Scientist: The target is a cupin type-2 domain-containing protein from Alphaproteobacteria, and its site mixes charged side chains, exposed backbone and hydrophobic patches. How does a 74-residue minibinder satisfy all three?

The target sequence is: MPKLDLAAIPQTNATGYPAPFDAPVQGRWYRRLAPAAGMTQLKASHVVLKPGAWSSQRHWHRDIDELLVMVSGEAVLVDDAGEQVIHPGDIIAWPAGVENGHHLQNRSDEDCVFVVAAAGDYESDGGEYPDIDMVFDPDGYARKDGTRYETDRIP

The starting binder is: MEEEIEKLLKRVTKKLLKEGYPEKMIEIAIEFFFELPPKEKNKQIKKMLKKGDDYAVEYMKKIIKIARFENRII

Folding the sequences together gives this model.
Amino acid sequence: MPKLDLAAIPQTNATGYPAPFDAPVQGRWYRRLAPAAGMTQLKASHVVLKPGAWSSQRHWHRDIDELLVMVSGEAVLVDDAGEQVIHPGDIIAWPAGVENGHHLQNRSDEDCVFVVAAAGDYESDGGEYPDIDMVFDPDGYARKDGTRYETDRIP
Amino acid sequence: MEEEIEKLLKRVTKKLLKEGYPEKMIEIAIEFFFELPPKEKNKQIKKMLKKGDDYAVEYMKKIIKIARFENRII
């Protein structure tokens, strides 16, 4: 059925971040829309951020476009330009290769909900986390000096 | 059938752990696999059971890479 039944798609707060970078995202609960729909060329998530939760560590992608639609509640977008409040109906787009590290924080007392979609060359993609000693590539997370995080590497 | 795939995935998990894959990443990949549409999931279950553990290990390595993208798209 083309209309997804969200109630039938499991929620998870799973993260691949090594400690301690996983702590701020524990309140990020998402449904994986792409596998549920059988989509392989587009990735998409329905995300609920609990009060205080972050969408991610602040980051950018070399080879991936990202598009976000705020559905309900509010969140703060943090990027190189500073901070701005995102309201229902707002749309944010991040083109591949633009080195503007970004993420959302729910600083309110209520849940916020958004849908994020992404497409591009995820098999070769990499990127950077400006606020922490971490980069990513197809093989996992590494420190900026090139040493790997042990709990999140492809051997 | 359900018991067979469960036992196979336990063996695959042990092998991936021994190869150095983090336990949490293996768990996420299994979670992702079971969220695939039933037709595709059942096709791959049949292949893994027929072709054996080495095929299943290599297939799950691909799923690990795909599922990690989910943590990076926000």

Colleague: We can compare designs, each built on the best so far, which we call the template. All structures and outcomes here are computed, and none is measured.

Scientist: Take P to L at position 22 of the binder and I to V at position 28. Loop residue P22 rests on target T151 and D152, and I28, in helix 2, on target A14. Is this a predicted improvement?

Colleague: No, a large step backward. No reliable bound arrangement emerges, so the contacts cannot tell us which substitution is responsible.

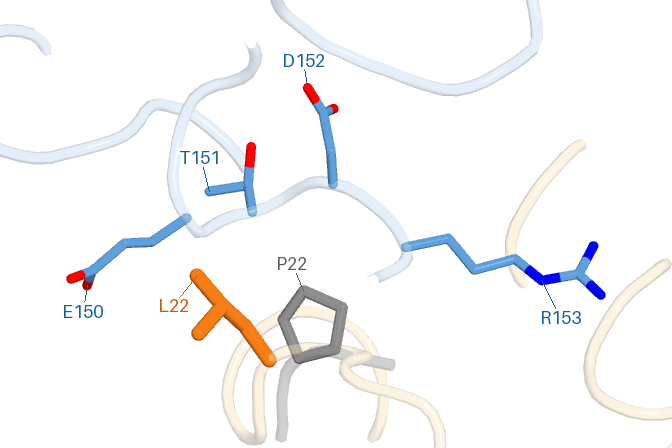
P to L at position 22 near target T151 and D152, with the old side chain gray, the new one orange and target residues blue. Each close-up shows one of several predicted models, with close polar atoms joined by dashes; only those that persist from model to model count as bonds in the text.

Scientist: Try R to H at position 68, F to T at 69 and I to K at 73. In helix 4, R68 forms a salt bridge with target D152 and F69 touches target Y122; I73, in the tail, contacts target K43, A44, V116 and A118. Claim: predicted binding is better.

Colleague: Disagree; it is far worse, with no dependable placement. A lysine among hydrophobic groups and beside target K43 is one plausible cause.

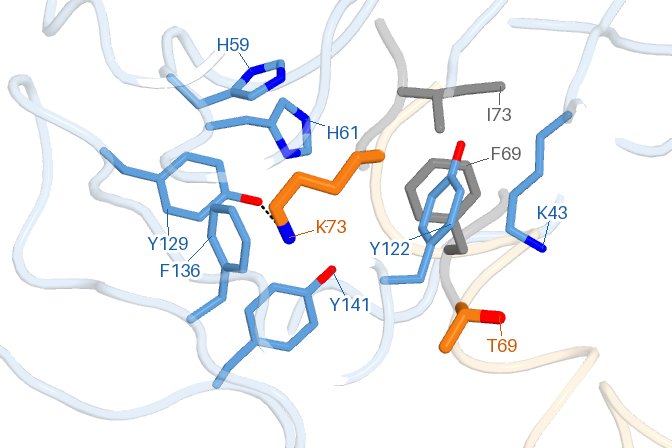
I to K at position 73 and F to T at 69, with target K43, Y122 and F136.

Scientist: Consider K to Q at position 24 and I to T at 74. K24 grazes target T15, while the terminal I74 touches target S55 and hydrogen-bonds through its backbone to target S56, H59 and E66. Is predicted affinity gained or lost?

Colleague: Lost. Q24 bonds to the backbone of target T15, but T74 shifts to target R28 and V116. Giving up those terminal hydrogen bonds may outweigh the gain.

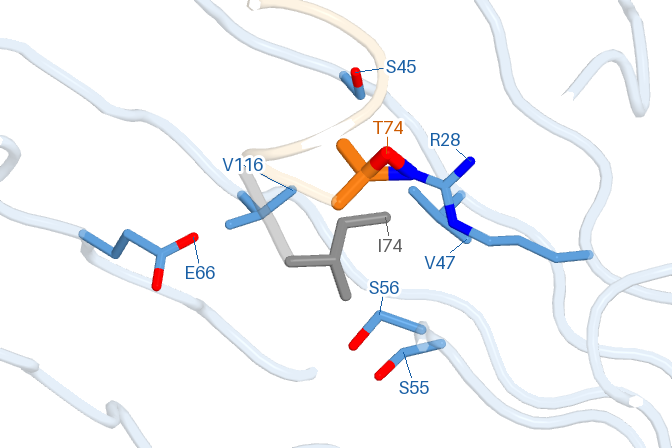
I to T at position 74, with target R28, S55 and V116.

Scientist: What about E to M at position 35, I to L at 73 and I to R at 74? E35 touches target P10 and pairs with target R32, and both isoleucines sit as before. Is the modelled complex favoured?

Colleague: Strongly disfavoured, and its geometry is uncertain. Methionine cannot keep the salt bridge, and arginine may suit the terminal site poorly.

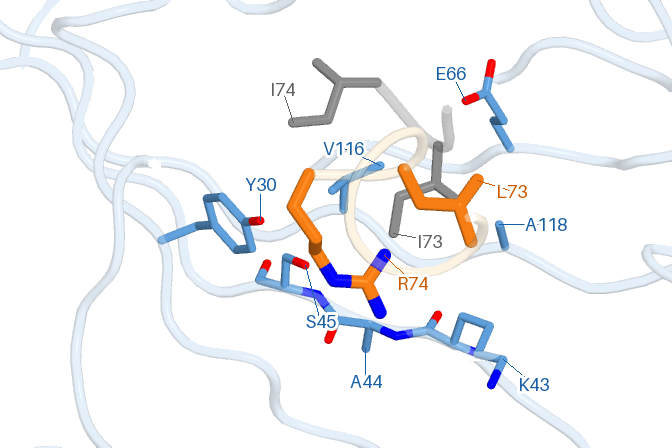
I to R at position 74 and I to L at 73, laid onto the earlier design's pose, with target Y30, K43 and V116.

Scientist: Take P to W at position 37 and E to K at 70. Loop residue P37 skims target P35, A36 and G38; E70 lies loosely by target R32 and K43. Any predicted binding penalty?

Colleague: Yes, a heavy one, with no convincing complex. Lysine might repel those two positive neighbours, or tryptophan might disturb the loop.

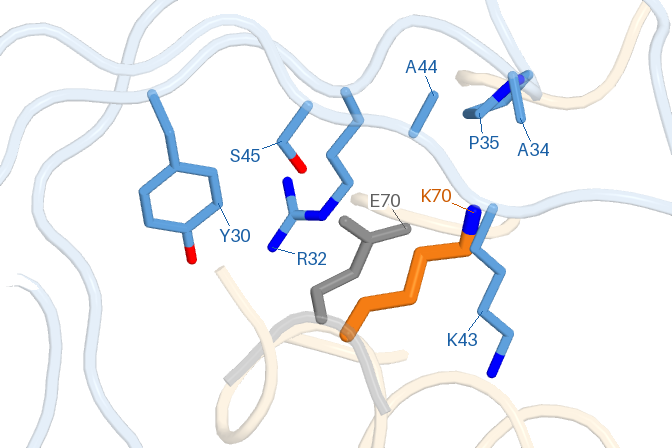
E to K at position 70, with target R32, P35 and K43.

Scientist: Now K to W at position 65, E to Y at 70 and N to V at 71. K65 brushes target I154, E70 makes little contact, and N71 touches target T15 and hydrogen-bonds to target Y30. Is predicted binding increased, decreased or unchanged?

Colleague: Decreased. W65 packs against target E123, P138 and I154, and Y70 against target R32, A34, P35 and K43, while V71 hardly engages. Branched valine is awkward in a helix, but the cause is not isolated.

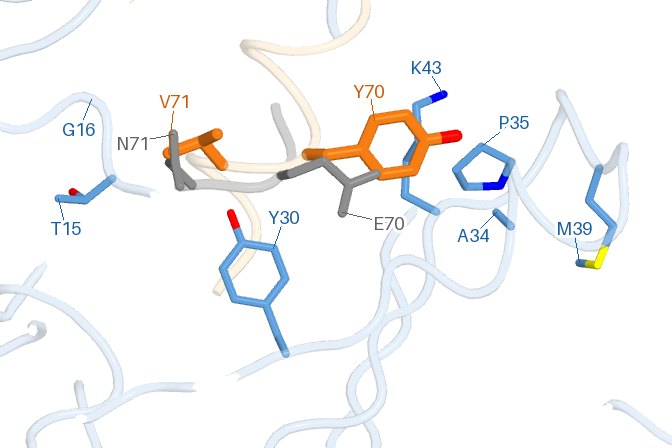
E to Y at position 70 and N to V at 71, with target Y30, P35 and K43.

Scientist: Try E to W at position 35, which pairs with target R32, and I to Y at 74, which lies against target S55. Does the prediction improve?

Colleague: No, it steps back. W35 keeps target P10 but loses the salt bridge. Y74 reaches target Y30, S45 and V116, hydrogen-bonding to S45, but its backbone retains only the bond to target S56. The lost polar contacts may explain it.

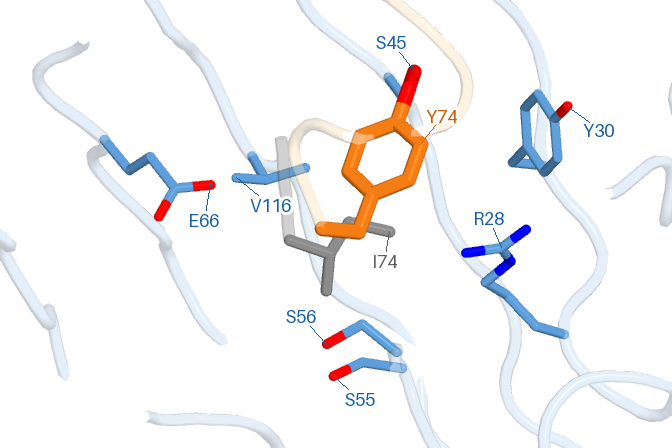
I to Y at position 74, with target Y30, S45 and V116.

Scientist: Consider L to K at position 36, F to K at 69 and I to E at 74. These touch target P35, Y122 and S55, respectively. Claim: the predicted binding is stronger.

Colleague: Disagree; it is weaker. K69 forms a salt bridge with target E123 and E74 with target R28, while K36 loosens from target P35 and binder N71 loses its bond to target Y30. The new ion pairs perhaps fail to repay the lost hydrophobic packing.

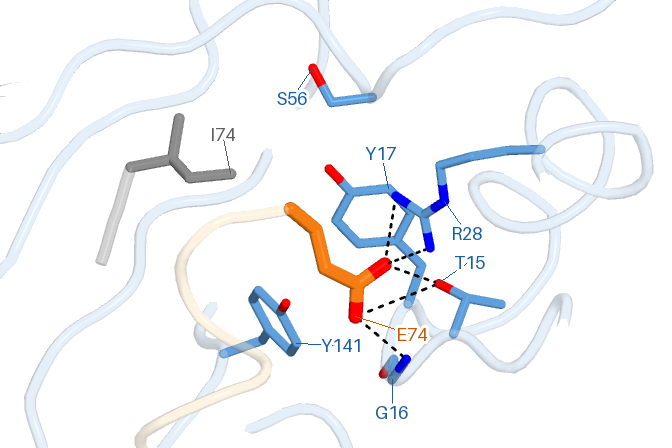
I to E at position 74, with the old binder laid onto the new pose beside target T15, Y17 and R28.

Scientist: Take F to Y at position 32 and E to Y at 70. F32 lies on target R32 and P35, which E70 only skirts. Does predicted affinity rise or fall?

Colleague: It rises, and both substitutions enter the template. Y32 keeps the same partners. Y70 packs against target R32, P35 and K43 and hydrogen-bonds to the backbone of target A44. Its ring probably fills underused space, although it also appears in the weaker design with W65 and V71.

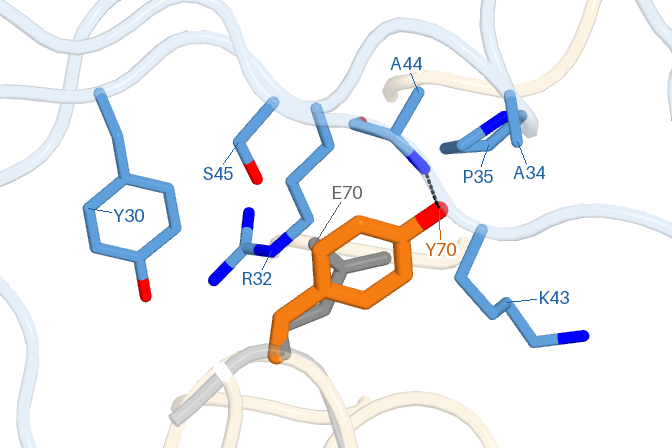
E to Y at position 70, with target R32, P35, K43 and A44.

Scientist: On that template, try R to H at position 68, F to E at 69 and I to F at 74. R68 pairs with target D152, F69 contacts target K43 and Y122, and I74 now sits among target L68, W94 and V116. Is the modelled complex favoured?

Colleague: Favoured, so all three carry forward. H68 hydrogen-bonds to target D152 and the G140 backbone, E69 forms a salt bridge with target K43, and F74 packs against target R28, Y30, S45, V47 and V116. Charge matching and aromatic packing may both help. Evidently H68 alone does not doom the earlier design containing it.

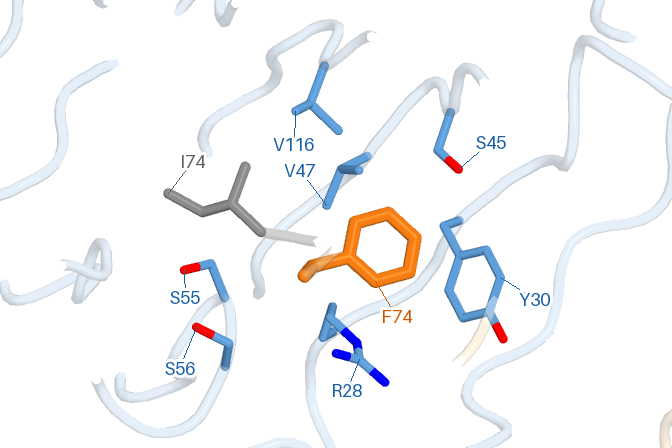
I to F at position 74, with target R28, Y30, V47 and V116.

Scientist: Next, N to G at position 71 and R to T at 72. N71 now only brushes target Y30 and its neighbours; R72 lies on target F136 and Y141, its backbone bonded to target H61. Any predicted penalty?

Colleague: None; it's a bonus, and the template takes both. G71 makes little contact, while T72 keeps target F136 and H61 and adds a backbone bond to target H59. Binder K24 also engages target G16 and Y17. Smaller residues may let the binder settle closer.

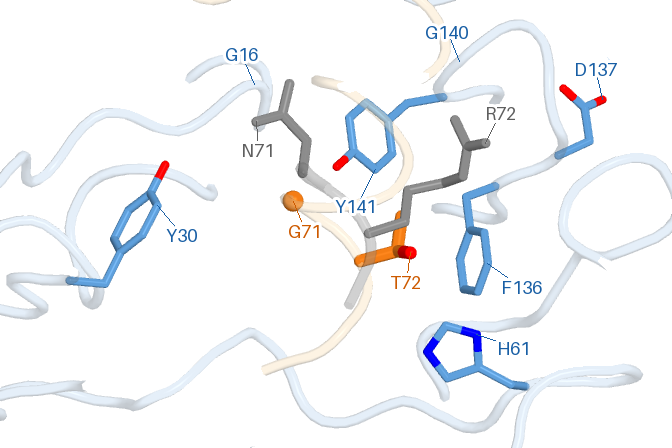
R to T at position 72 and N to G at 71, with target H61, F136 and Y141.

Scientist: Consider P to H at position 22, H to F at 68 and Y to T at 70. P22 now grazes target E150 and R153, H68 bonds to the target D137 backbone, and Y70 to those of target A34 and A44. How would you classify predicted binding?

Colleague: Decreased. H22 gains packing with target E150 and T151, but F68 loses its hydrogen bond and T70 retains only target R32. The loss of those backbone partners is a likely cost.

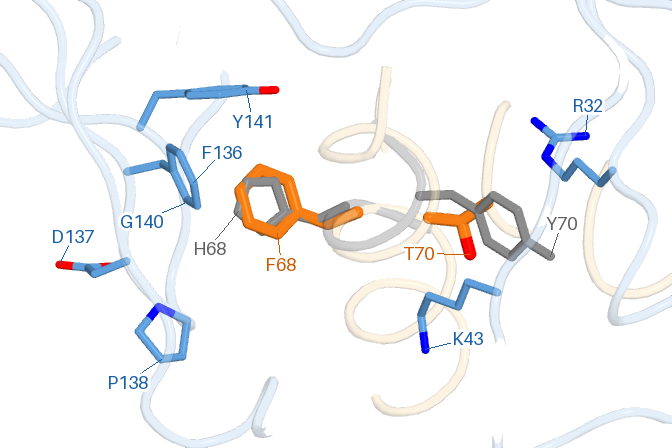
H to F at position 68 and Y to T at 70, with target R32, D137 and Y141.

Scientist: Try K to L at position 65 and T to N at 72. K65 now pairs with target D139 and bonds to the P138 backbone; T72 holds target H59, H61 and F136. A predicted improvement?

Colleague: No, a setback. L65 merely rests on target P138. N72 gains hydrogen bonds to target Y129 and Y141 but drops H59. The gains apparently do not cover the losses.

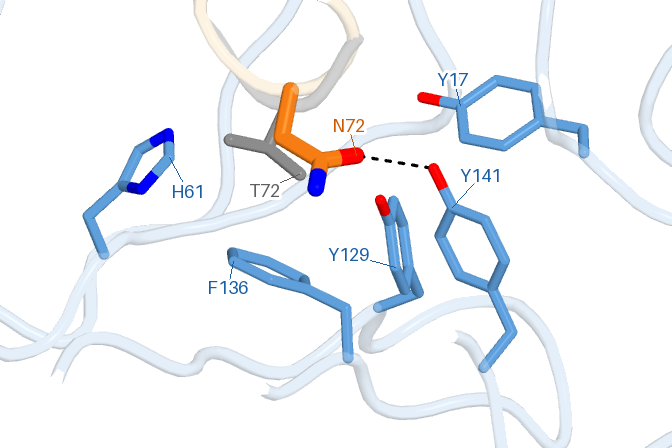
T to N at position 72, with target H61, Y129 and Y141.

Scientist: Take E to R at position 31, Y to L at 32 and F to L at 74. E31 bonds to target T12 and pairs with target R32, Y32 covers target R32 and P35, and F74 contacts target R28, Y30 and V47. Claim: predicted binding improves.

Colleague: Disagree; it is much worse. R31 and L32 nearly lose contact, and L74 moves to target L68, W94 and F114. Reversing the charge beside target R32 and removing two rings could all contribute.

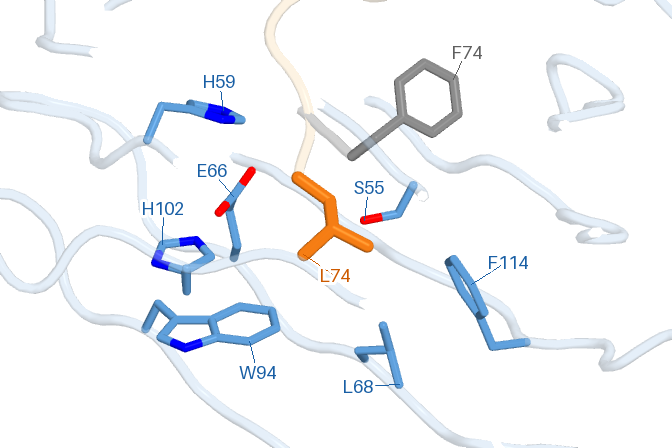
F to L at position 74, with target L68, W94 and F114.

Scientist: What about R to K at position 11, P to A at 22 and I to L at 73? R11 has no lasting target contact, P22 has little, and I73 touches target K43, A118 and Y122. Is predicted affinity gained or lost?

Colleague: Neither; it is roughly conserved, and the template stays. K11 remains uninvolved, A22 contacts target T151 and D152 and bonds backbone to backbone with target R153, and L73 contacts target K43, E66 and A118. Leucine seems tolerable here, which casts suspicion on M35 and R74 in the earlier design containing L73.

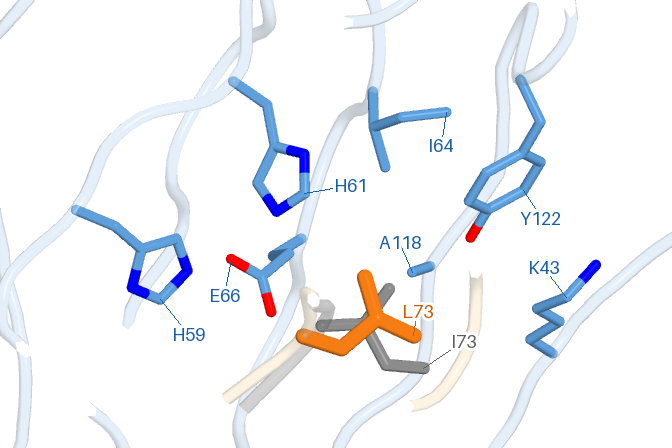
I to L at position 73, with target K43, E66 and A118.

Scientist: Consider I to L at position 5, in helix 1, and K to E at 47, in helix 3. Neither steadily touches the target. Is the modelled complex favoured?

Colleague: It is essentially unaffected, so neither is kept. The new residues also make no lasting contact, which probably explains why.

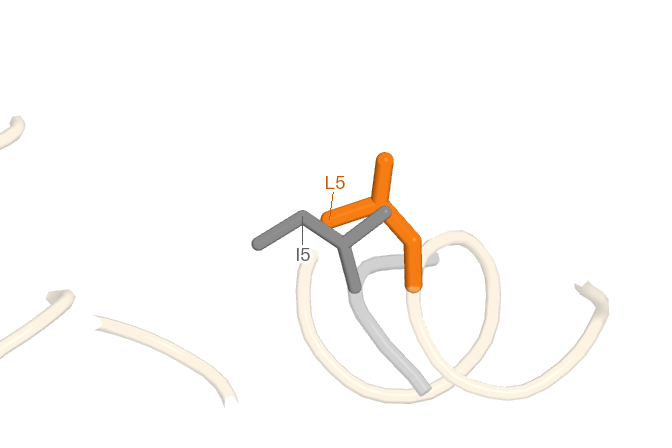
I to L at position 5, with no target residue close enough to draw.

Scientist: Which design comes out best overall?

Colleague: The template carrying Y32, H68, E69, Y70, G71, T72 and F74, with a confidently modelled interface and far better predicted binding than the start.

Its sequence is: MEEEIEKLLKRVTKKLLKEGYPEKMIEIAIEYFFELPPKEKNKQIKKMLKKGDDYAVEYMKKIIKIAHEYGTIF

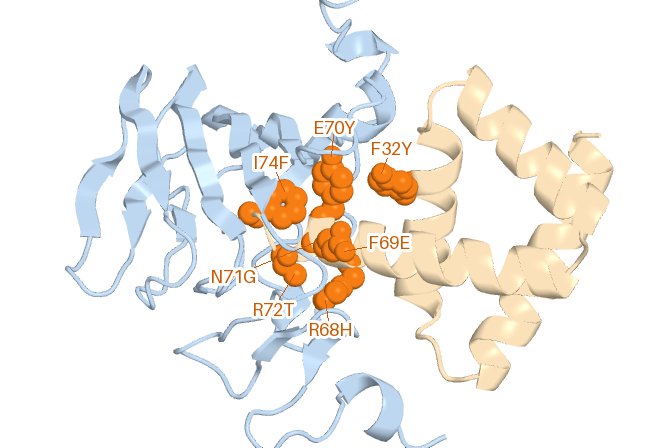
The final complex, with the target pale blue, the binder pale orange and side chains that differ from the start as orange spheres.

Scientist: So what does this target want?

Colleague: The predictions favor an interface carried by helix 2, helix 4 and the tail, though the substitutions come in groups, so individual preferences are inferences. In helix 2, they favor glutamates at 31 and 35 facing target R32, with an aromatic ring at 32. In helix 4, they favor lysine at 65 for target D139, histidine at 68 for target backbone, glutamate at 69 for target K43, tyrosine at 70 for both packing and hydrogen bonding, and small residues at 71 and 72. The tail suits an aliphatic side chain at 73 and phenylalanine at 74. They argue against positive charge near target R32 and K43, charged or small polar side chains at 74, and trading established salt bridges for hydrophobic bulk.